# Side-chain changes in a minibinder against asL2

The target was xenovulene A biosynthesis cluster protein asL2, from Sordariomycetes.

Target sequence: MAAPSLESNWLVQIPNQSGSHVAQARKDSFAEHMSYNKTHIEAGRMVLAGPLVEALPQDGQPPVITGSIMVWKATAGEREMLDKWLSDNPFATSGVWDLTKMECTPFLCGVRKGL

Starting binder sequence: MTTREKMRQVAEFFSPEIKRRILEFLDGDDSLAAVVREMIEELLKSGKTDDPLERSAAIQMLMLFKDLEAEQ

Backbone model:
């Protein structure tokens, strides 16, 4: 009996830069960031995305955002292209993300349910 | 760019009905702020969206509402 096929994925976690500029840079580049991500979502490459937070928010409180977490549908041979796509992101080019602290972890996705 | 201008940009990532409600607030009726904020909070709680980017936009919009309140 053949095992189910598992999807080759990369878990990407990118902390924000440290500094007082980051909150403003994020607000200023958010719409461009979302438009950029939409391209990759529609292509089927970015399959999970959201902010990393200092703590899950309590009632009525906005989150304290510390970075971004994403799952990309990509093979081992596509890692260099993934790096290019991440470095082209408006959060990278506007100074929100600290790409020097990025972590990319390969994994095989067996379960992913929609929200 | 003003907080309201940023809110207009973020509104583009909501479904047409939700976008319309946000723009009614931004276009002139400050008394709608609480109603619109509560609608966005309910969108996040329910988990129901028709647009995959809408949840991220909702979080951003709530942060912008906080900024707007601080400016008053």
């Amino acid at each position: 009996m053949a095992a189910p096929s598992l999807e080759s994925n990369w878990l990407v976690q990118i902390p924000n830069q440290s500094g007082s500029h980051v909150a403003q840079a994020r607000k200023d580049s958010f719409a461009e960031h979302m438009s950029y991500n939409k391209t990759h979502i529609e292509a089927g490459r970015m399959v999970l995305a959201g902010p990393l937070v200092e703590a899950l928010p309590q009632d009525g409180q906005p989150p304290v955002i510390t970075g971004s977490i994403m799952v990309w549908k990509a093979t081992a041979g596509e890692r260099e292209m993934l790096d290019k796509w991440l470095s082209d992101n408006p959060f990278a080019t506007s100074g929100v993300w600290d790409l020097t602290k990025m972590e990319c972890t390969p994994f095989l996705c067996g379960v992913r349910k929609g929200l | 760019m003003t907080t309201r201008e940023k809110m207009r940009q973020v509104a583009e990532f909501f479904s047409p009905e939700i976008k319309r409600r946000i723009l009614e607030f931004l276009d002139g009726d400050d008394s709608l702020a609480a109603v619109v904020r509560e609608m966005i909070e309910e969108l996040l709680k329910s988990g129901k969206t028709d647009d995959p980017l809408e949840r991220s936009a909702a979080i951003q919009m709530l942060m912008l509402f906080k900024d707007l309140e601080a400016e008053q």

All structures and effects on binding described here came from computational models of the complex, and none was measured.

## Contacts along binder helices 1 and 4

Lys66Arg, in binder helix 4, left predicted binding essentially unchanged. Both side chains rested against target Pro62, as might be expected of two long, positively charged residues. The starting design remained the parent sequence, on which subsequent changes were made.

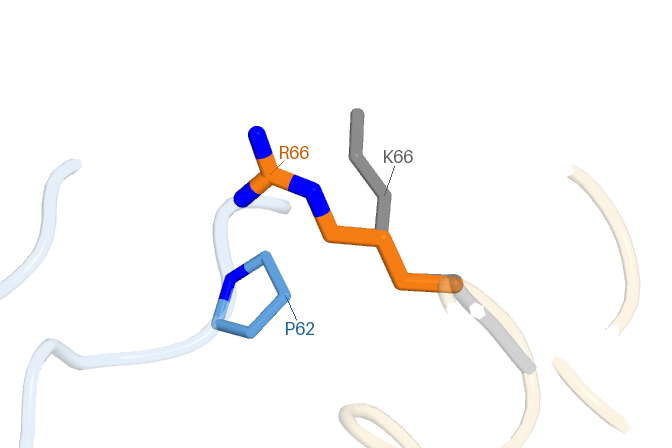
Lys66Arg beside target Pro62, with the old side chain in gray, the new one in orange and the target in blue. Only one of the repeated predictions is pictured each time, with dashes for its possible hydrogen bonds; the text follows the consensus of the predictions, so the two can differ.

Arg55Trp was predicted to weaken binding and was set aside. The arginine had lain against target Leu115. A rigid indole may fit there less easily than a flexible chain, although the variant could not be placed reliably on the target.

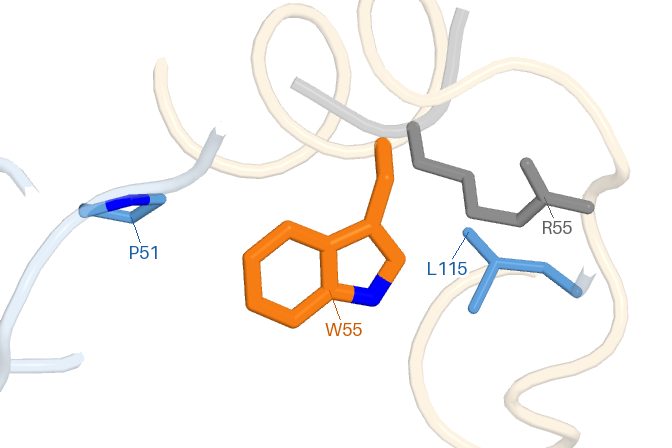
Arg55Trp with target Pro51 and Leu115.

Phe13Tyr, in helix 1, gave a poorer predicted binder and was dropped. The phenylalanine had packed against target Ala31 and Met34. The new binding geometry was uncertain, but tyrosine adds only a hydroxyl, which may be costly to bury among nonpolar neighbours.

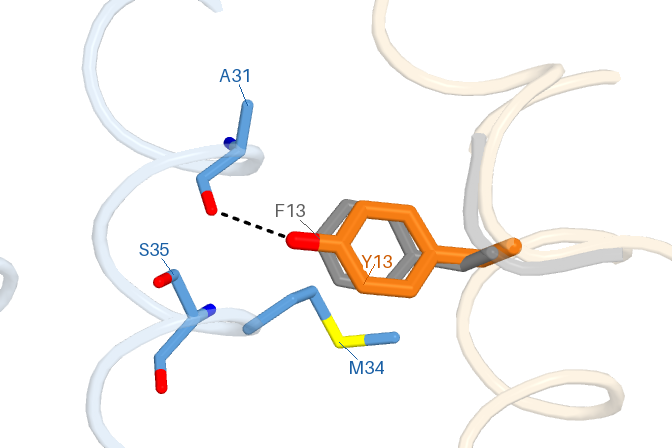
Phe13Tyr with target Ala31, Met34 and Ser35.

With Met1Ser/Val10Leu/Ala57Ile/Asp67Asn, predicted binding was much weaker, and the parent sequence stood. Binder Val10 had packed against target Phe30, which binder Ala57 also grazed, while binder Asp67 formed a salt bridge with target Lys27. Crowding and loss of charge were both plausible causes, but no dependable model emerged to distinguish them.

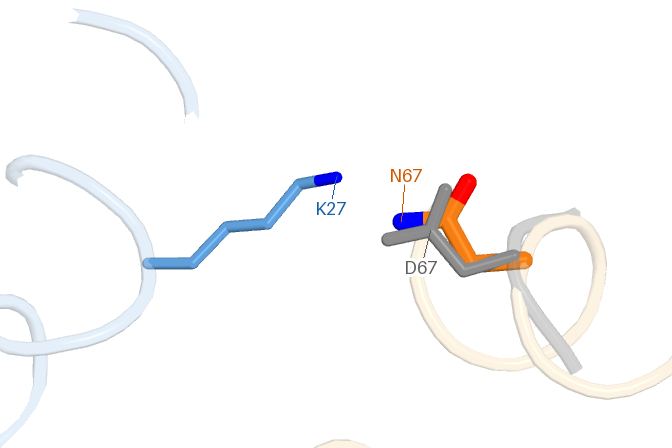
Asp67Asn near target Lys27, with the variant superimposed on the parent's pose.

Phe13Tyr/Leu53Asp/Gln60Met/Asp67Ser was expected to be a far weaker binder and was discarded. Binder Leu53 had contacted target Met34, Lys38 and Ile41, a largely greasy surface probably ill suited to aspartate. Methionine could not reproduce the hydrogen bond from binder Gln60 to target Arg26, nor serine the salt bridge at position 67. The variant's own contacts remained unresolved.

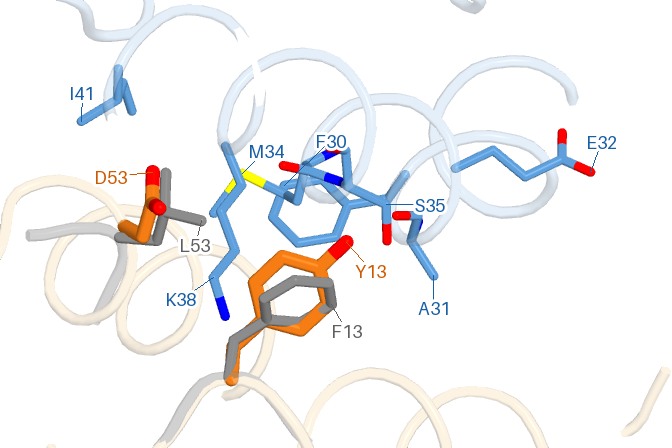
Phe13Tyr and Leu53Asp, overlaid on the parent's pose, near target Ala31, Met34, Lys38 and Ile41.

Lys6Leu/Ile18Thr/Leu43Phe/Lys66Phe weakened predicted binding and was not kept. Binder Lys6 had leaned on target Lys27 and paired with target Asp28, whereas binder positions 18 and 43 had no consistent target contact. Losing a polar partner for that aspartate may have mattered, but the complex was too uncertain to tell.

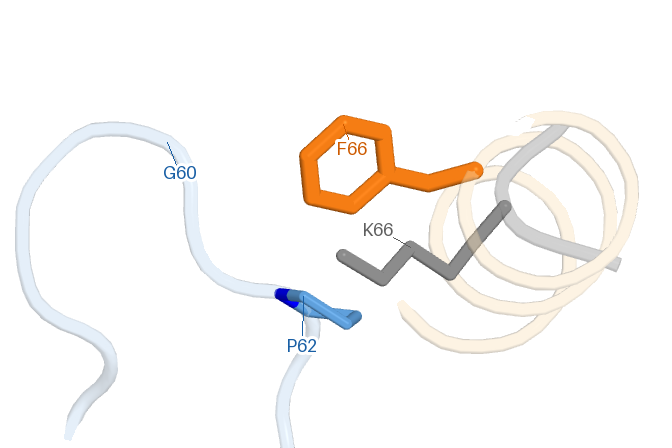
Lys66Phe near target Gly60 and Pro62, with the variant laid onto the parent's pose.

## Around target Phe30, Met34 and Lys27

Ala57Gln made a much poorer predicted binder and was rejected. The alanine, in helix 4, had only brushed target Phe30 and Met34. Although the glutamine could not be positioned with confidence, the result suggested that a lightly contacting residue can still have little room to grow.

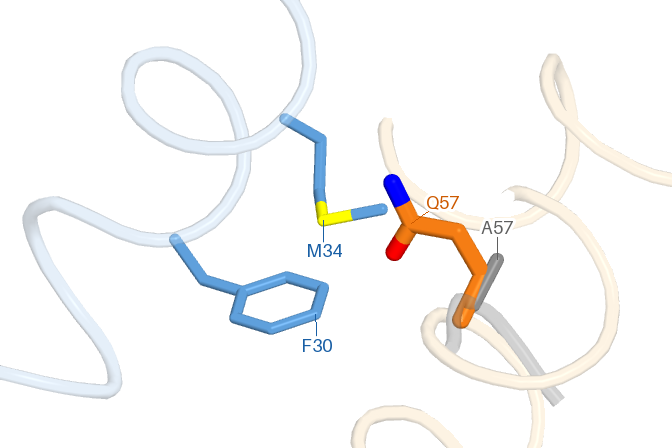
Ala57Gln with target Phe30 and Met34.

Met1His/Gln9Tyr/Phe13Leu/Ala57Ser was predicted to weaken binding greatly, so the parent sequence stayed. Binder Gln9 and Phe13 had both covered target Ala31, and one grew while the other lost its ring. This may have spoiled the fit of helix 1, but with no trustworthy pose and four changes at once, none could be singled out.

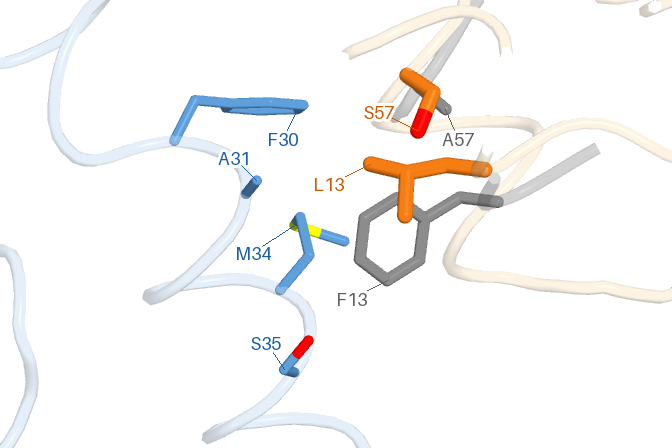
Phe13Leu and Ala57Ser with target Phe30, Ala31, Met34 and Ser35.

For Asp67Leu, predicted binding was far weaker, and the change was dropped. Leucine cannot form the salt bridge that the aspartate had made with target Lys27. The variant's placement was unclear, but this single change pointed to that charge pair as an anchor for helix 4.

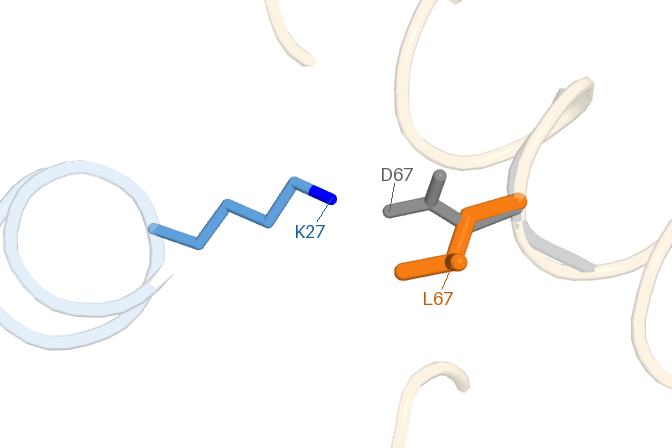
Asp67Leu beside target Lys27, with the variant superimposed on the parent's pose.

Met1Ile/Leu53Met/Ile59Met/Asp67Tyr was a poorer predicted binder and went no further. It removed the same salt bridge and put flexible methionines in place of two branched residues, including binder Ile59, which had rested on target Pro63. No reliable contacts were available to explain why it lost less than Asp67Leu alone.

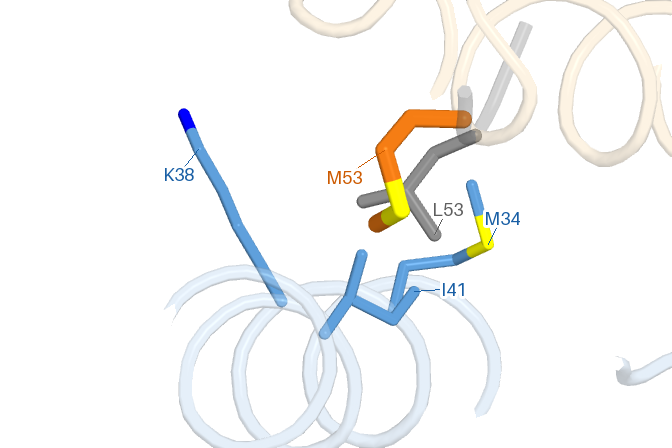
Leu53Met with target Met34, Lys38 and Ile41.

Val10Ile/Gly47Ser/Leu53Val/Ala57Met was expected to be a much weaker binder and was set aside. It enlarged two side chains near target Phe30, shortened the leucine that had reached target Ile41, and replaced a loop glycine that skimmed target Leu115. Its pose was doubtful, though the result was consistent with limited space at binder position 57.

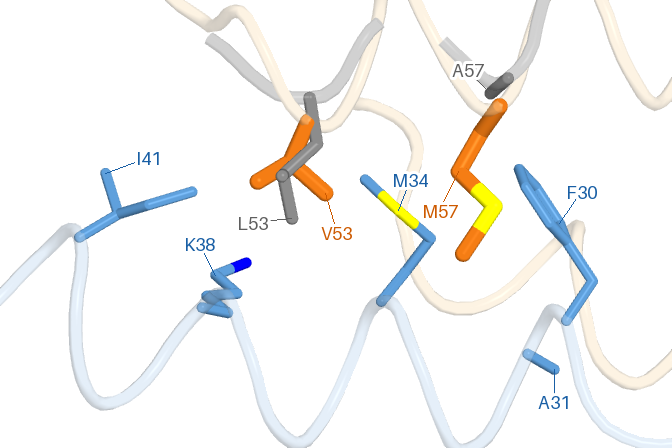
Leu53Val and Ala57Met with target Phe30, Met34, Lys38 and Ile41.

## Helix 4 and its neighbours

Lys66Asp made no appreciable difference to predicted binding, and the parent sequence kept its lysine. The aspartate lost the contact with target Pro62 and found no steady replacement. Since even reversing the charge was tolerated, this position probably contributed little.

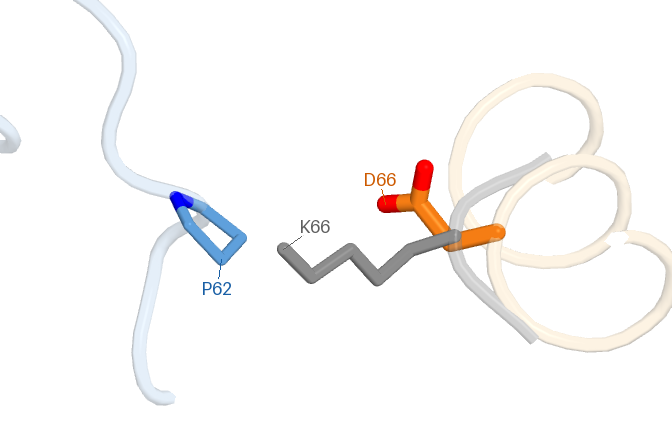
Lys66Asp with target Pro62.

Asp30Glu/Ala34Glu/Leu43Phe/Ser56Met was predicted to strengthen binding and became the parent sequence. The three helix 3 positions had no consistent target contact before or after. Binder Met56 lay against target Met34, as the serine had, but offered more nonpolar surface, and binder Asp67 added packing against target Lys27. Better burial at position 56 was a reasonable explanation, although that change was never tested alone.

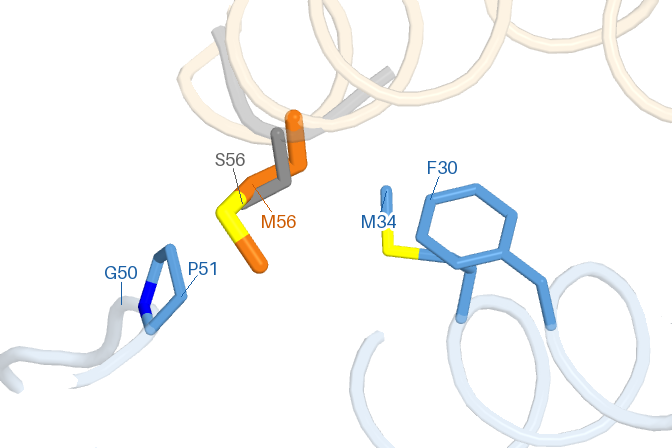
Ser56Met with target Phe30, Met34, Gly50 and Pro51.

On this new parent sequence, Phe13Val/Glu41Gln/Met56Ala/Ile59Thr made predicted binding much weaker and was discarded. It shrank two side chains that had covered target Met34 and put a smaller, polar residue where isoleucine had met target Pro63. Lost hydrophobic packing was a likely cause, though the model gave no dependable arrangement.

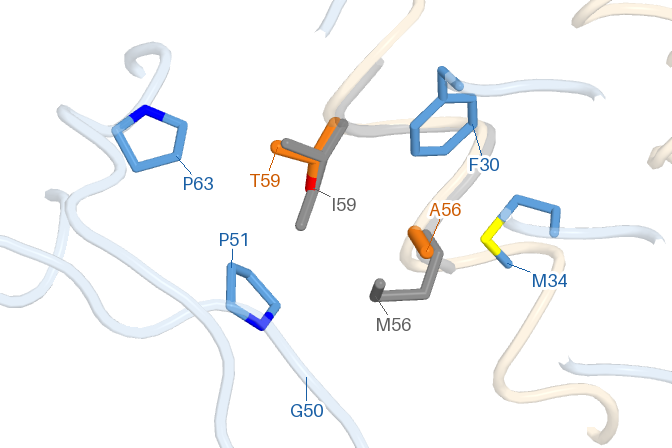
Met56Ala and Ile59Thr with target Phe30, Met34, Pro51 and Pro63.

## Around target Arg26 to Met34

Lys19Arg/Gln60Glu/Lys66Tyr/Asp67Glu was a poorer predicted binder and was not adopted. Binder Glu60 turned the hydrogen bond with target Arg26 into a salt bridge, binder Glu67 kept the bridge to target Lys27, and the tyrosine spread over target Gly60 to Pro63. Elsewhere, binder Lys6 traded its bridge to target Asp28 for a hydrogen bond to the backbone of target Lys27, and binder Ile59 shifted from target Pro63 to Pro51. These rearrangements may have outweighed the attractive new contacts.

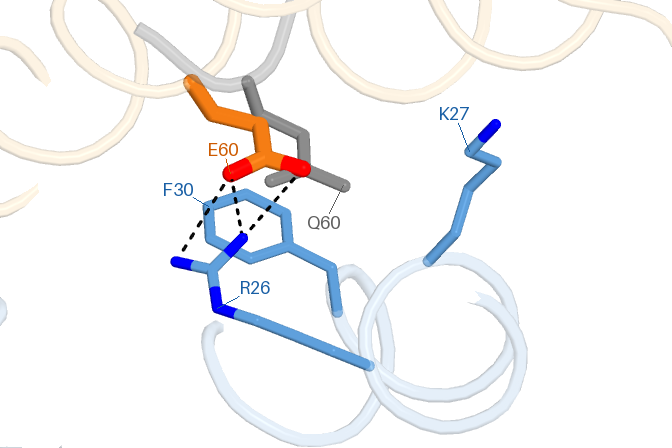
Gln60Glu with target Arg26, Lys27 and Phe30.

With Gln9Asn/Phe13Trp/Leu53Met/Gln60Glu, predicted binding was far weaker, and the parent sequence stood. The shorter asparagine scarcely reached target Ala31. The tryptophan kept target Met34 but left Ala31 for Ser35 and Lys38, and the methionine lost target Ile41. A salt bridge to target Arg26 and new packing of binder Leu64 on target Lys27 apparently did not compensate.

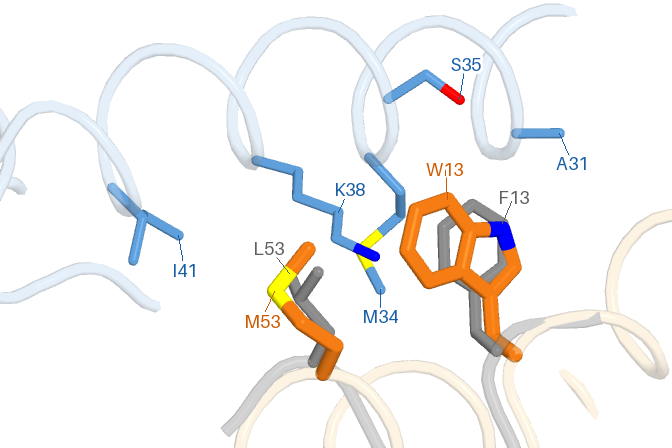
Phe13Trp and Leu53Met with target Ala31, Met34, Ser35, Lys38 and Ile41.

Arg55Glu/Met56Phe/Gln60Lys/Met63Glu was predicted to weaken binding sharply and was dropped. It placed a positive charge where glutamine had bonded to target Arg26, and negative charges where the binder had rested on target Leu115 and Ile65. Repulsion and poorly solvated charges were possible causes, but the new contacts could not be established.

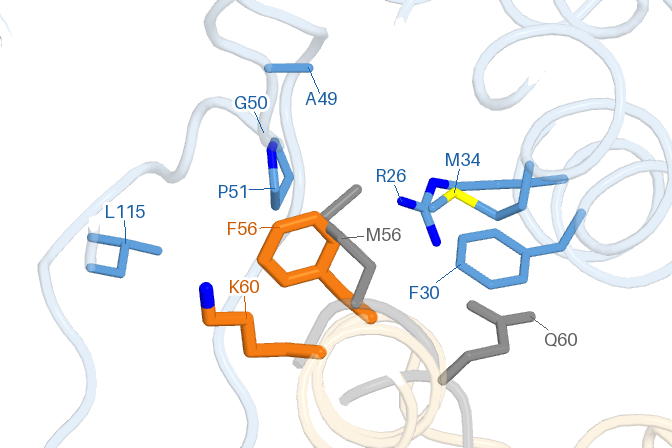
Met56Phe and Gln60Lys with target Arg26, Phe30, Met34 and Leu115.

Ala57Leu was expected to be a far weaker binder and was rejected. No reliable pose showed what became of the alanine's light contact with target Phe30 and Met34. Since nonpolar leucine and polar glutamine had each been costly alone, size seemed a better explanation than polarity.

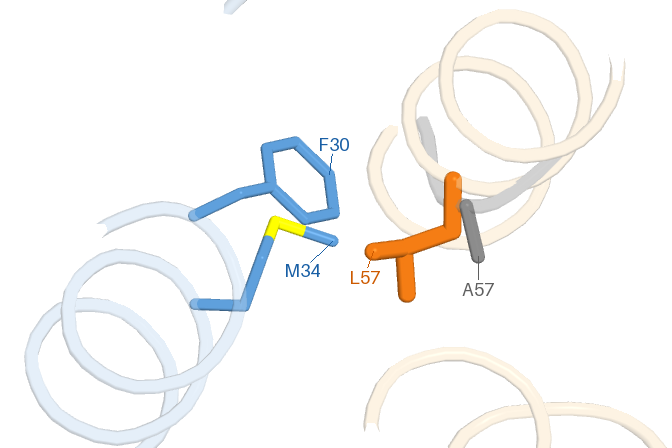
Ala57Leu near target Phe30 and Met34, with the variant overlaid on the parent's pose.

Lys6Gln, in helix 1, made predicted binding much stronger and was carried forward. The glutamine still lay against target Lys27 and replaced the salt bridge to target Asp28 with a hydrogen bond. Binder Leu64 gained packing on target Lys27, while binder Asp67 lost its packing there but kept its salt bridge. A neutral amide may have satisfied the target's aspartate without repelling the adjacent lysine.

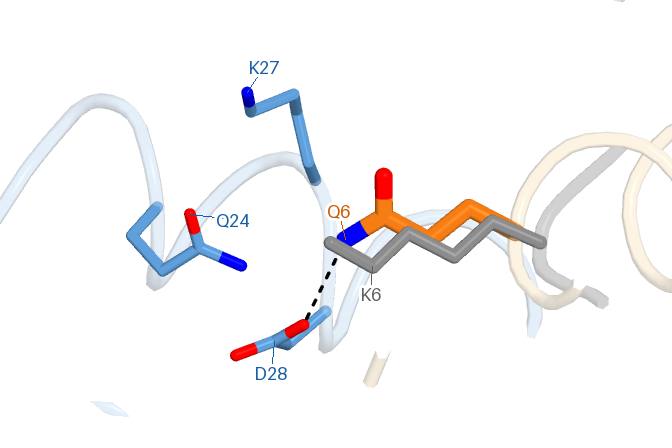
Lys6Gln with target Gln24, Lys27 and Asp28.

## The interface as a whole

The best design carried Lys6Gln/Asp30Glu/Ala34Glu/Leu43Phe/Ser56Met. It was a far better predicted binder than the starting design, and its interface was modelled with confidence.

Final binder sequence: MTTREQMRQVAEFFSPEIKRRILEFLDGDESLAEVVREMIEEFLKSGKTDDPLERMAAIQMLMLFKDLEAEQ

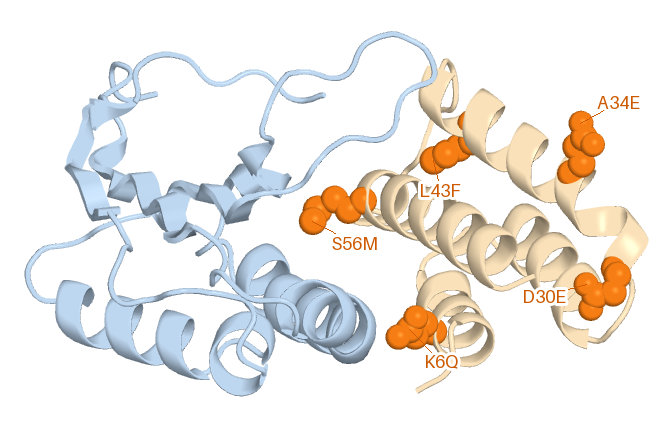
The final complex, with the target in pale blue, the binder in pale orange and side chains that differ from the start as orange spheres.

The predictions favored a closely fitted nonpolar centre, with binder Val10, Phe13, Leu53 and Met56 covering target Phe30, Ala31, Met34 and Ile41, and a small alanine at binder position 57. Around it, binder Gln9, Arg55, Ile59 and Met63 rested on target Ala31, Leu115, Pro63 and Ile65, respectively. Of these positions, only 13, 55 and 57 were changed alone, so the other preferences were less certain.

Along target Arg26, Lys27 and Asp28, the models favored neutral glutamines at binder positions 60 and 6 for hydrogen bonding, and aspartate at 67 for a salt bridge. Binder position 66 tolerated either charge. The predictions argued against enlarging binder Ala57, replacing Phe13 even with tyrosine, putting tryptophan at 55 or removing the charge at 67, and against assuming that a salt bridge would serve better than a hydrogen bond.